# Nanobody replacements against a (2Fe-2S)-binding protein

The target was a (2Fe-2S)-binding protein from Pseudomonadota.

Target sequence: MTEKSFVAVAKVEDVPPGGKLVVEVNGVSVILCNTLDRVFAVRNLCSHAYETLECGRLRNGWISCPVHGARFDLETGDPINPPATMPIQTYEVRIVGDTIEVLA

Starting nanobody, numbered sequentially along the chain: EVQLVESGGGVVQPGGSLRLSCAASGFTISDNAMYWYRQAAGIERELIAYINRAGKISYVDSVKGRFTISRDNSENTMYLQMNSLRAEDTGLYYCARNRPRSKPSPYPNLISVHWGQGTLVTVSS

In silico complex, binder last:
């Protein structure tokens, strides 16, 4: 069993309010999302269409898949609407100084 | 006292131009990433452009080629030159920066943002 640790992935200034940024965490594509005055990290892969999320819409704590518009809650990863039925992976985020860290 | 004051908004016809200013006091503008947002009625604020501390500039696609962000460090002021304005550009325009947190937060992922009051831009025929 591999112990998780916080990994520095980006600077706060590069994920402005309403912004998204794709980063790699231990070989996994993760998208950082700044909404509701917080930064969330979720796997950059829609659980329905298996497409990346960087072209999706970011609103009020959710992100949409650009293919079919499935929305996912960024805190829980849970799908909000069909066609998605499976959650996406979320990651714990902390801000240390001007650095975004992800627990992975 | 830390302040951001937007100005330069007004009424303009489609195809027209406006120059917005964001005057900063209480901090040095070049030590901060600075952002322009706009808010149409009934819609969440949307990012339109920013300049980071290193001077890298970024625009959203809907304004790219029409808007130009700049800053004048001697005046501690950021600008947004808006050309070829369209009706969809109508809204309240804000400047913003990330603010150093003065108190511990219960949310380890919280970003503190300092917003100005906004300046209204109306594009109508």
């Amino acid at each position: 069993m591999t112990e998780k640790s916080f990994v520095a992935v980006a600077k706060v200034e590069d994920v402005p309010p309403g912004g998204k940024l794709v980063v790699e965490v231990n070989g996994v594509s993760v998208i950082l999302c700044n909404t509701l005055d917080r930064v969330f990290a979720v796997r950059n892969l829609c659980s329905h269409a298996y497409e990346t999320l960087e072209c999706g819409r970011l609103r009020n704590g959710w992100i949409s898949c650009p293919v079919h518009g499935a929305r996912f809650d960024l805190e829980t990863g849970d799908p909000i609407n069909p066609p998605a039925t499976m959650p996406i992976q979320t990651y714990e985020v902390r801000i240390v100084g001007d650095t975004i860290e992800v627990l992975a | 006292e830390v302040q951001l004051v937007e100005s330069g908004g007004g009424v303009v016809q489609p195809g027209g131009s406006l120059r917005l200013s964001c005057a900063a006091s209480g901090f040095t503008i070049s030590d901060n990433a600075m952002y322009w947002y706009r808010q149409a009625a009934g819609i969440e604020r949307e990012l339109i452009a920013y300049i980071n501390r290193a001077g890298k500039i970024s625009y959203v696609d809907s304004v790219k080629g029409r808007f130009t962000i700049s800053r004048d460090n001697s005046e501690n002021t950021m600008y947004l030159q808006m050309n070829s304005l369209r009706a969809e550009d109508t809204g309240l325009y804000y400047c913003a920066r990330n603010r150093p947190r003065s108190k511990p937060s219960p949310y380890p992922n919280l970003i503190s943002v300092h917003w100005g009051q906004g300046t209204l831009v109306t594009v109508s025929s």

All structures were computed, and the effects on binding were predicted from those models rather than measured.

## CDR2 and the surface around target E13

The first mutant, A54D/I57T, was predicted to bind about as strongly as the starting design, which remained the reference, the best design so far and the parent of the next mutant. Neither CDR2 position had a steady contact with the target before or after, which probably explains the tolerance.

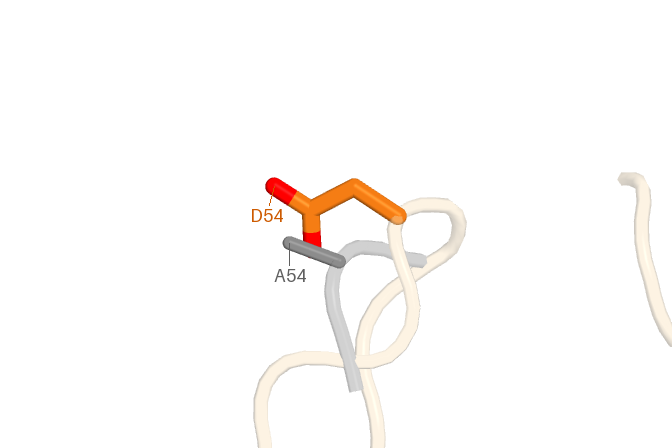
A54D, with the old side chain gray and the new one orange; target residues, blue in close-ups, are too distant to appear here. In every panel, a dashed line is a polar contact in that particular model; some don't hold up in repeat predictions, and the text doesn't count them.

The modelled binding of Y35I/I111W fell far below that of the reference. Binder Y35, in CDR1, had hydrogen-bonded to the backbone of target E13 and rested on target P16, while binder I111, in CDR3, had lain against target V12 and V39. The mutant could not be placed reliably. Losing the tyrosine, adding a bulky indole, or both may have been responsible.

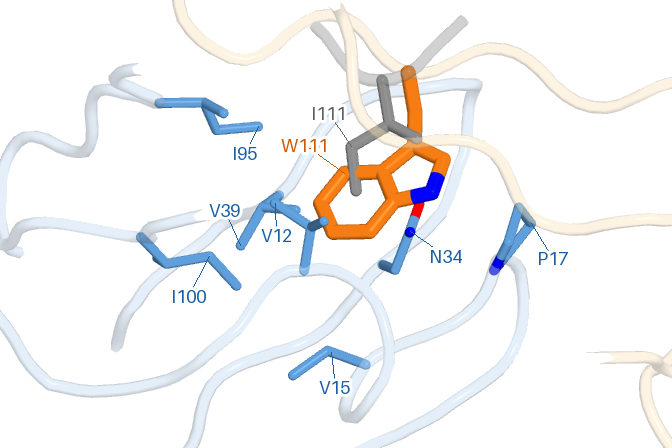
I111W among target V12, V15, N34, V39 and I95.

For Y35L alone, the computation gave weaker binding. No dependable bound arrangement emerged. Leucine is hydrophobic but has neither a hydroxyl for the target E13 backbone nor a flat ring for target P16, suggesting that hydrophobicity was not enough here.

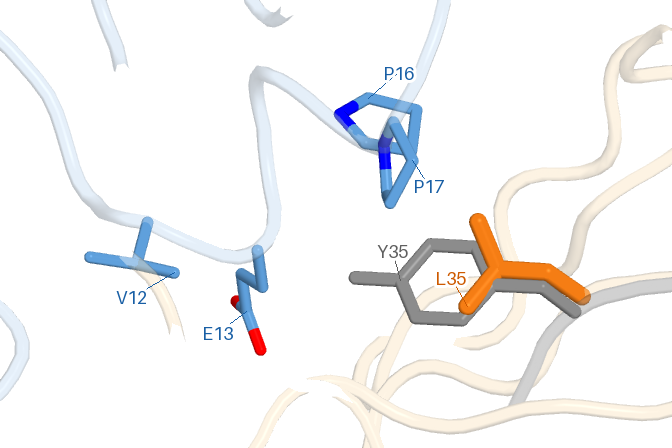
Y35L beside target V12, E13, P16 and P17.

R53K, in CDR2, brought essentially no change in predicted affinity and was not kept. The arginine had formed salt bridges with target E13 and D98, and the lysine retained the one to D98. A positive charge near these acids appeared to suffice.

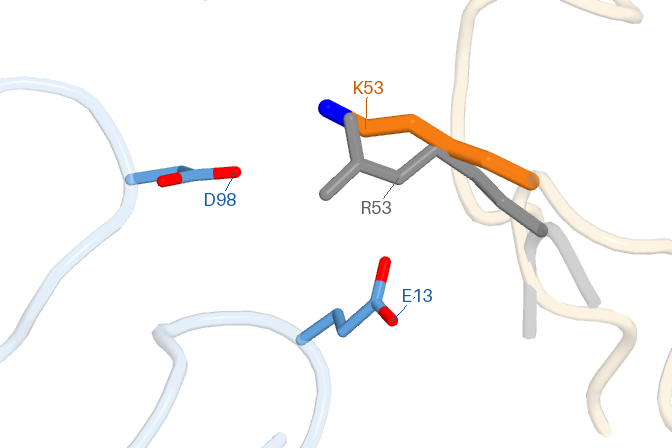
R53K with target E13 and D98.

## CDR3 near target I95, and the central contacts

S102P seemed, by prediction, to bind more strongly and became the reference. Neither serine nor proline at this CDR3 position touched the target steadily, but the adjacent binder R101 gained a contact with target I95. Proline restricts the backbone, so it may have favored a loop shape suited to the target.

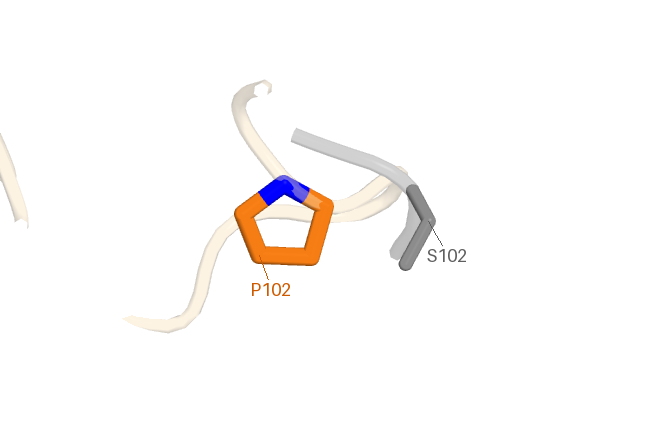
S102P, with no target residue near enough to draw.

R101D underperformed the new reference in modelled binding by a wide margin. The arginine had leaned on target I95, and with aspartate the model found no convincing complex. Reversing the charge may have been costly because this stretch of CDR3 faced a region containing the acidic target D98.

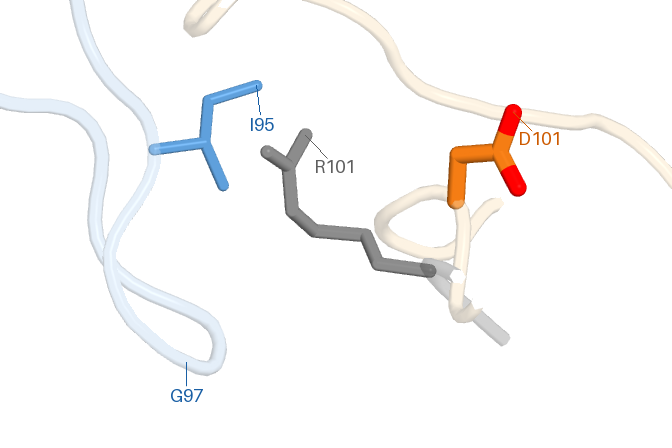
R101D near target I95 and G97.

Much weaker binding was computed for R53N/I111R. The placement of the mutant was uncertain. One replacement removed the charge that had paired with target E13 and D98, and the other put a long, charged side chain where isoleucine had met the nonpolar target V12, V39 and I95. Either could have caused the loss.

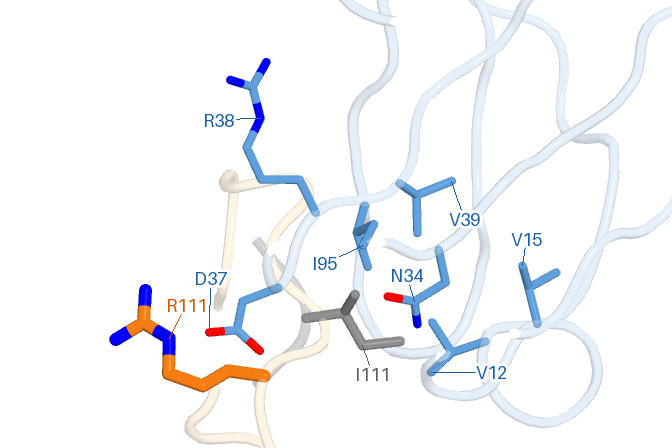
I111R surrounded by target V12, D37, R38, V39 and I95.

Y35R showed a large loss in predicted affinity, again without a trustworthy bound structure. Arginine might look a natural partner for target E13, but the tyrosine had bonded to that residue's backbone, not its carboxylate. Together with Y35L, this suggested a need for the ring against target P16, the hydroxyl it positions, or both.

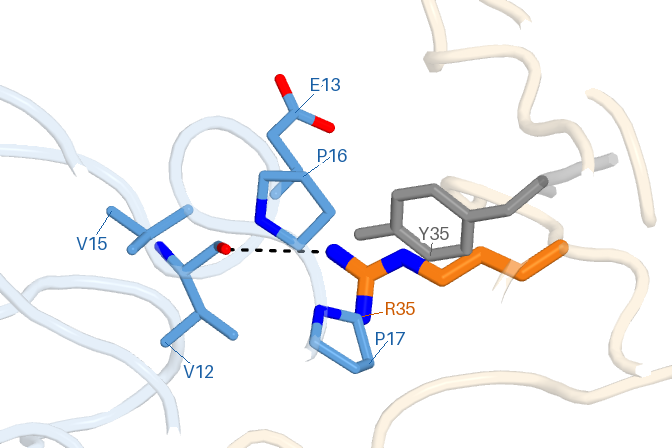
Y35R facing target E13, V15, P16 and P17.

In the models, R101N appeared to bind less strongly than the reference. The asparagine gave up the contact with target I95. New contacts elsewhere, from binder Y35 to target P17 and from binder N98 to the backbone of target V12 and V15, did not compensate. Positive ranked above neutral and neutral above negative at position 101, consistent with an electrostatic preference.

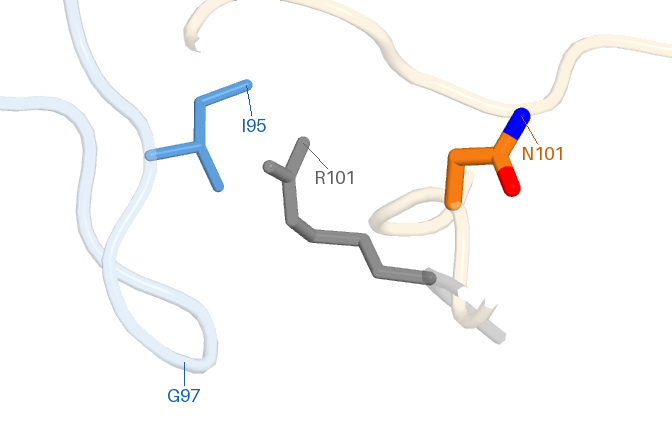
R101N alongside target I95 and G97.

## CDR3 along target D37 to V39

The predicted binding of L110E surpassed the reference, and the replacement was carried forward with S102P. The leucine had sat against target D37, whereas the glutamate only grazed target D37, R38 and I95. Elsewhere, binder framework residue E44 gained a salt bridge with target R57, binder Y35 reached target P17, and binder N98 bonded to the target V12 backbone, while binder R101 left target I95. The benefit may have come from this resettling, or from placing an acid near target R38.

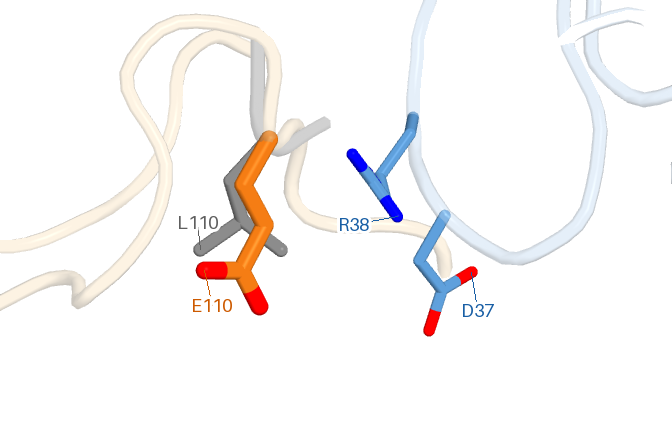
L110E next to target D37 and R38.

The calculation for Y35N/I111T gave far weaker binding. Binder N35 only brushed target P16 and lacked the bond to target E13. Binder T111 hydrogen-bonded to the backbone of target D37 but lost the isoleucine's nonpolar contacts, including target V12 and V39. The salt bridge from binder E44 to target R57 also disappeared. Both sites had lost packing, and their shares of the cost could not be separated.

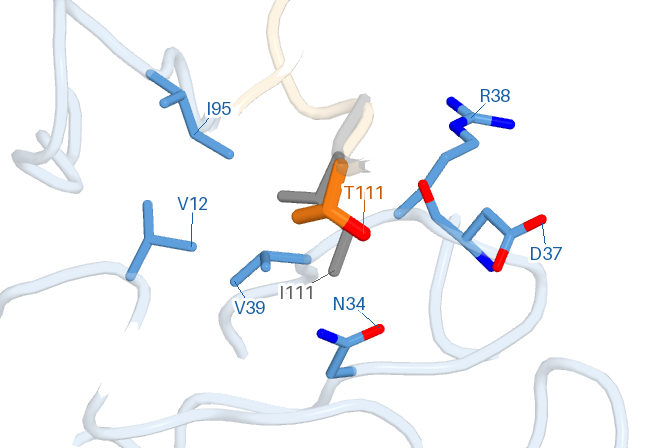
I111T with target V12, N34, D37 and V39.

R99Q/E110L suffered a large drop in expected affinity and could not be docked with confidence. Binder R99 had been only in glancing contact with target V12, and binder E110 had been similarly loose, so the contacts explained little. Undoing L110E probably contributed, although a role for the arginine could not be excluded.

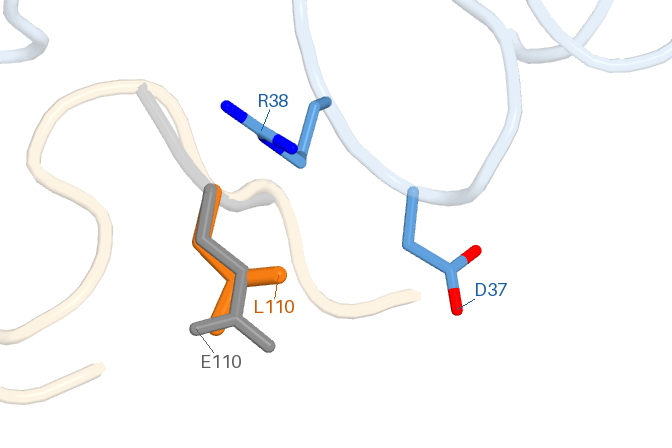
E110L beside target D37 and R38.

S105H/I111V was predicted to bind more strongly, and both replacements joined S102P and L110E in the reference. Binder position 105 made no steady contact with either side chain. The valine kept the backbone hydrogen bond and packing with target D37 but no longer reached target V12 or V39. These contacts did not account for the gain, and this mutant alone could not assign it to either replacement.

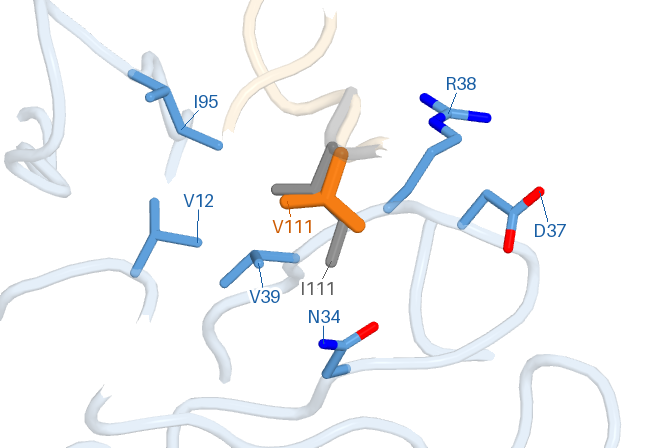
I111V amid target V12, D37, V39 and I95.

The reversion V111I lagged far behind the reference in modelled binding. Isoleucine touched target V12, V39 and I95 and kept the backbone bond to target D37, although binder positions 111 and 113 both stopped packing against that aspartate. Since binder H105 stayed in place, the comparison isolated valine as the preferred residue in this background. More nonpolar contact was not automatically better, and the smaller side chain may have let the loop sit more comfortably.

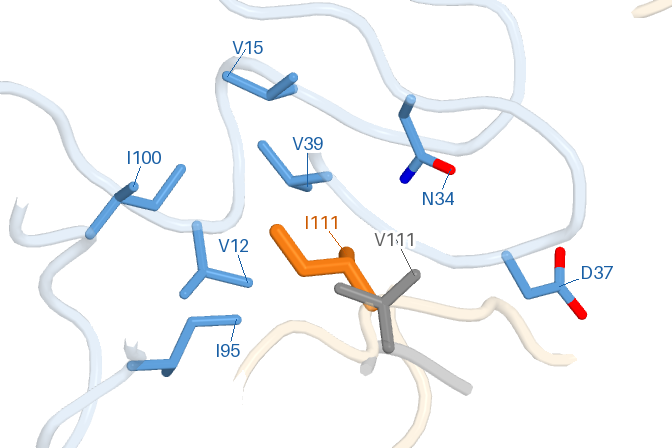
V111I with target V12, V15, D37, V39 and I95.

## The base of CDR3 and the target strand at V39

Weaker binding was computed for N98D/R99Q. Binder N98 had hydrogen-bonded to target N34 and to the backbone of target V12 and V15, while resting on target P17. Aspartate lacks the amide donor, and it brought a negative charge close to target E13. Binder Q99 made no steady contact, and the salt bridge to target R57 was lost. Repulsion was a plausible cause, but neither replacement was tested alone.

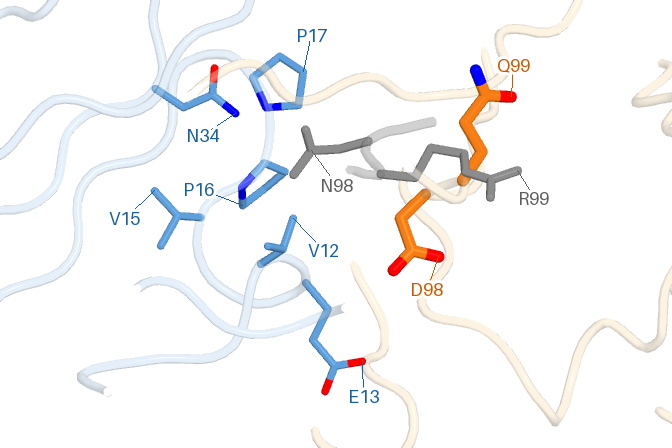
N98D/R99Q near target V12, E13, V15, P17 and N34.

R53L/N98S registered a loss in predicted affinity. Binder L53 lay against target E13 and bonded to it through its own backbone, but could not replace the salt bridges to target E13 and D98. Binder S98 retained only the contact with target P17. Polar interactions vanished at both sites, so either might have mattered.

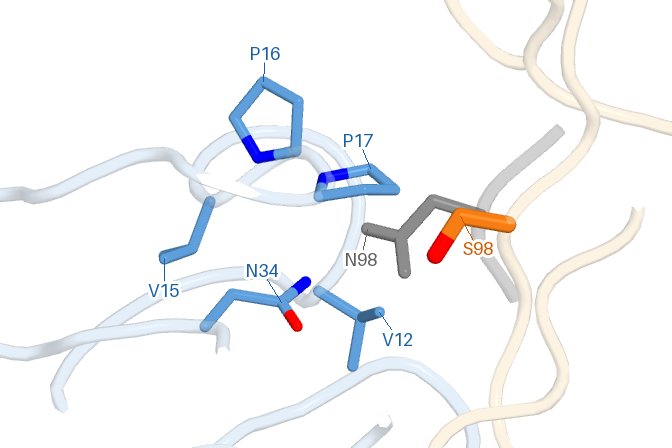
N98S beside target V12, V15, P17 and N34.

N109G/E110L seemed in the models to bind far less strongly than the reference. The binder N109 side chain had hydrogen-bonded to target R38 and the target V39 backbone, and had fitted against target R38 and V93. Glycine kept only the bond between the two backbones, while binder L110 contacted target D37 in place of R38. The nanobody shifted, losing the salt bridge to target R57 and the bonds from binder N98 to the target backbone. The missing amide, added flexibility and the reversal of L110E could all have contributed.

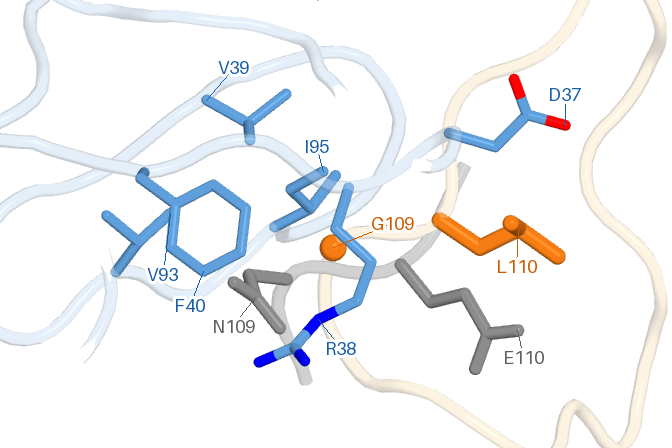
N109G/E110L along target D37, R38, V39 and V93.

The computed binding of N98T fell short of the reference. Threonine still touched target P17 but made none of the asparagine's hydrogen bonds to target V12, V15 and N34. The likely cost was giving up those bonds with no new contact in exchange.

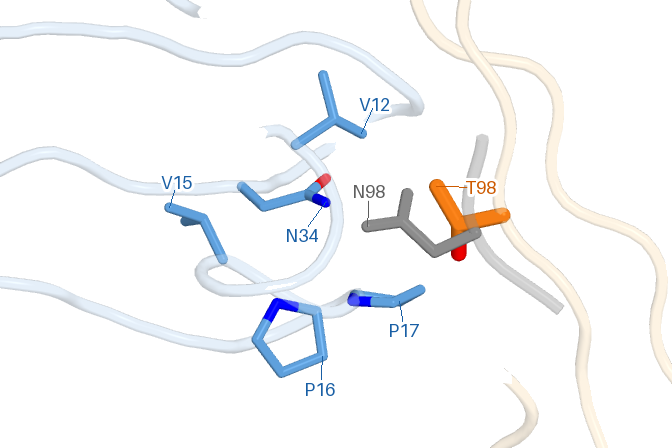
N98T facing target V12, V15, P17 and N34.

For N98I, the prediction was roughly unaltered binding, and the reference stayed as it was. Isoleucine also gave up the hydrogen bonds, but unlike threonine it settled against target V12 and P16. Nonpolar packing may have made up the difference, although other contacts changed too: binder A33 met target E13, and binder E44 lost its salt bridge with target R57.

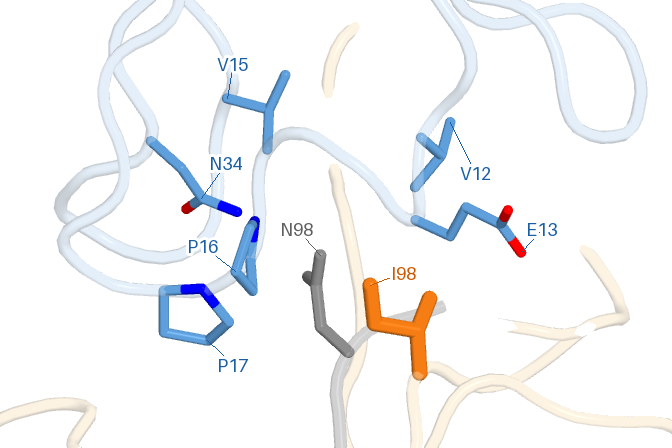
N98I among target V12, E13, P16, P17 and N34.

## The whole interface

The best design overall was S102P/S105H/L110E/I111V, with every replacement in CDR3. Its predicted binding was far better than that of the starting nanobody, and its modelled interface was of moderate confidence.

Final sequence: EVQLVESGGGVVQPGGSLRLSCAASGFTISDNAMYWYRQAAGIERELIAYINRAGKISYVDSVKGRFTISRDNSENTMYLQMNSLRAEDTGLYYCARNRPRPKPHPYPNEVSVHWGQGTLVTVSS

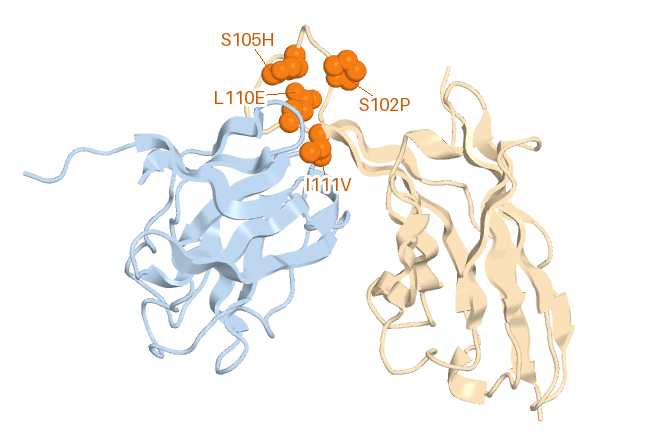
The final complex, with the target pale blue, the binder pale orange and the side chains that differ from the start as orange spheres.

The predictions favored a CDR3 that paired its backbone with the target's, through binder P108 to target I95, binder N109 to target V39, and binder V111 to target D37. Along that stretch of the binder, asparagine at 109 added side-chain hydrogen bonds, glutamate was preferred to leucine at 110, beside target R38, and valine was preferred to isoleucine at 111. Earlier in the loop, arginine at 101 and proline at 102 were favored despite having no steady contact in the final model. Binder H105 was carried along without evidence of a benefit of its own.

Against target V12 to P17, the models favored tyrosine at binder position 35, with binder Y37, L47, V113 and W115 also covering the two target prolines, although those four were never varied. Binder position 98 accepted either a hydrogen-bonding asparagine or a well-packed isoleucine. At binder position 53, arginine or lysine supplied a positive charge for target D98.

The predictions argued against leucine or arginine at binder position 35, threonine at 98, and aspartate or asparagine at 101. Bulky, charged or polar residues at 111, glycine at 109, aspartate or serine at 98, glutamine at 99 and uncharged residues at 53 also looked best avoided, with less certainty because each was tried only alongside another replacement.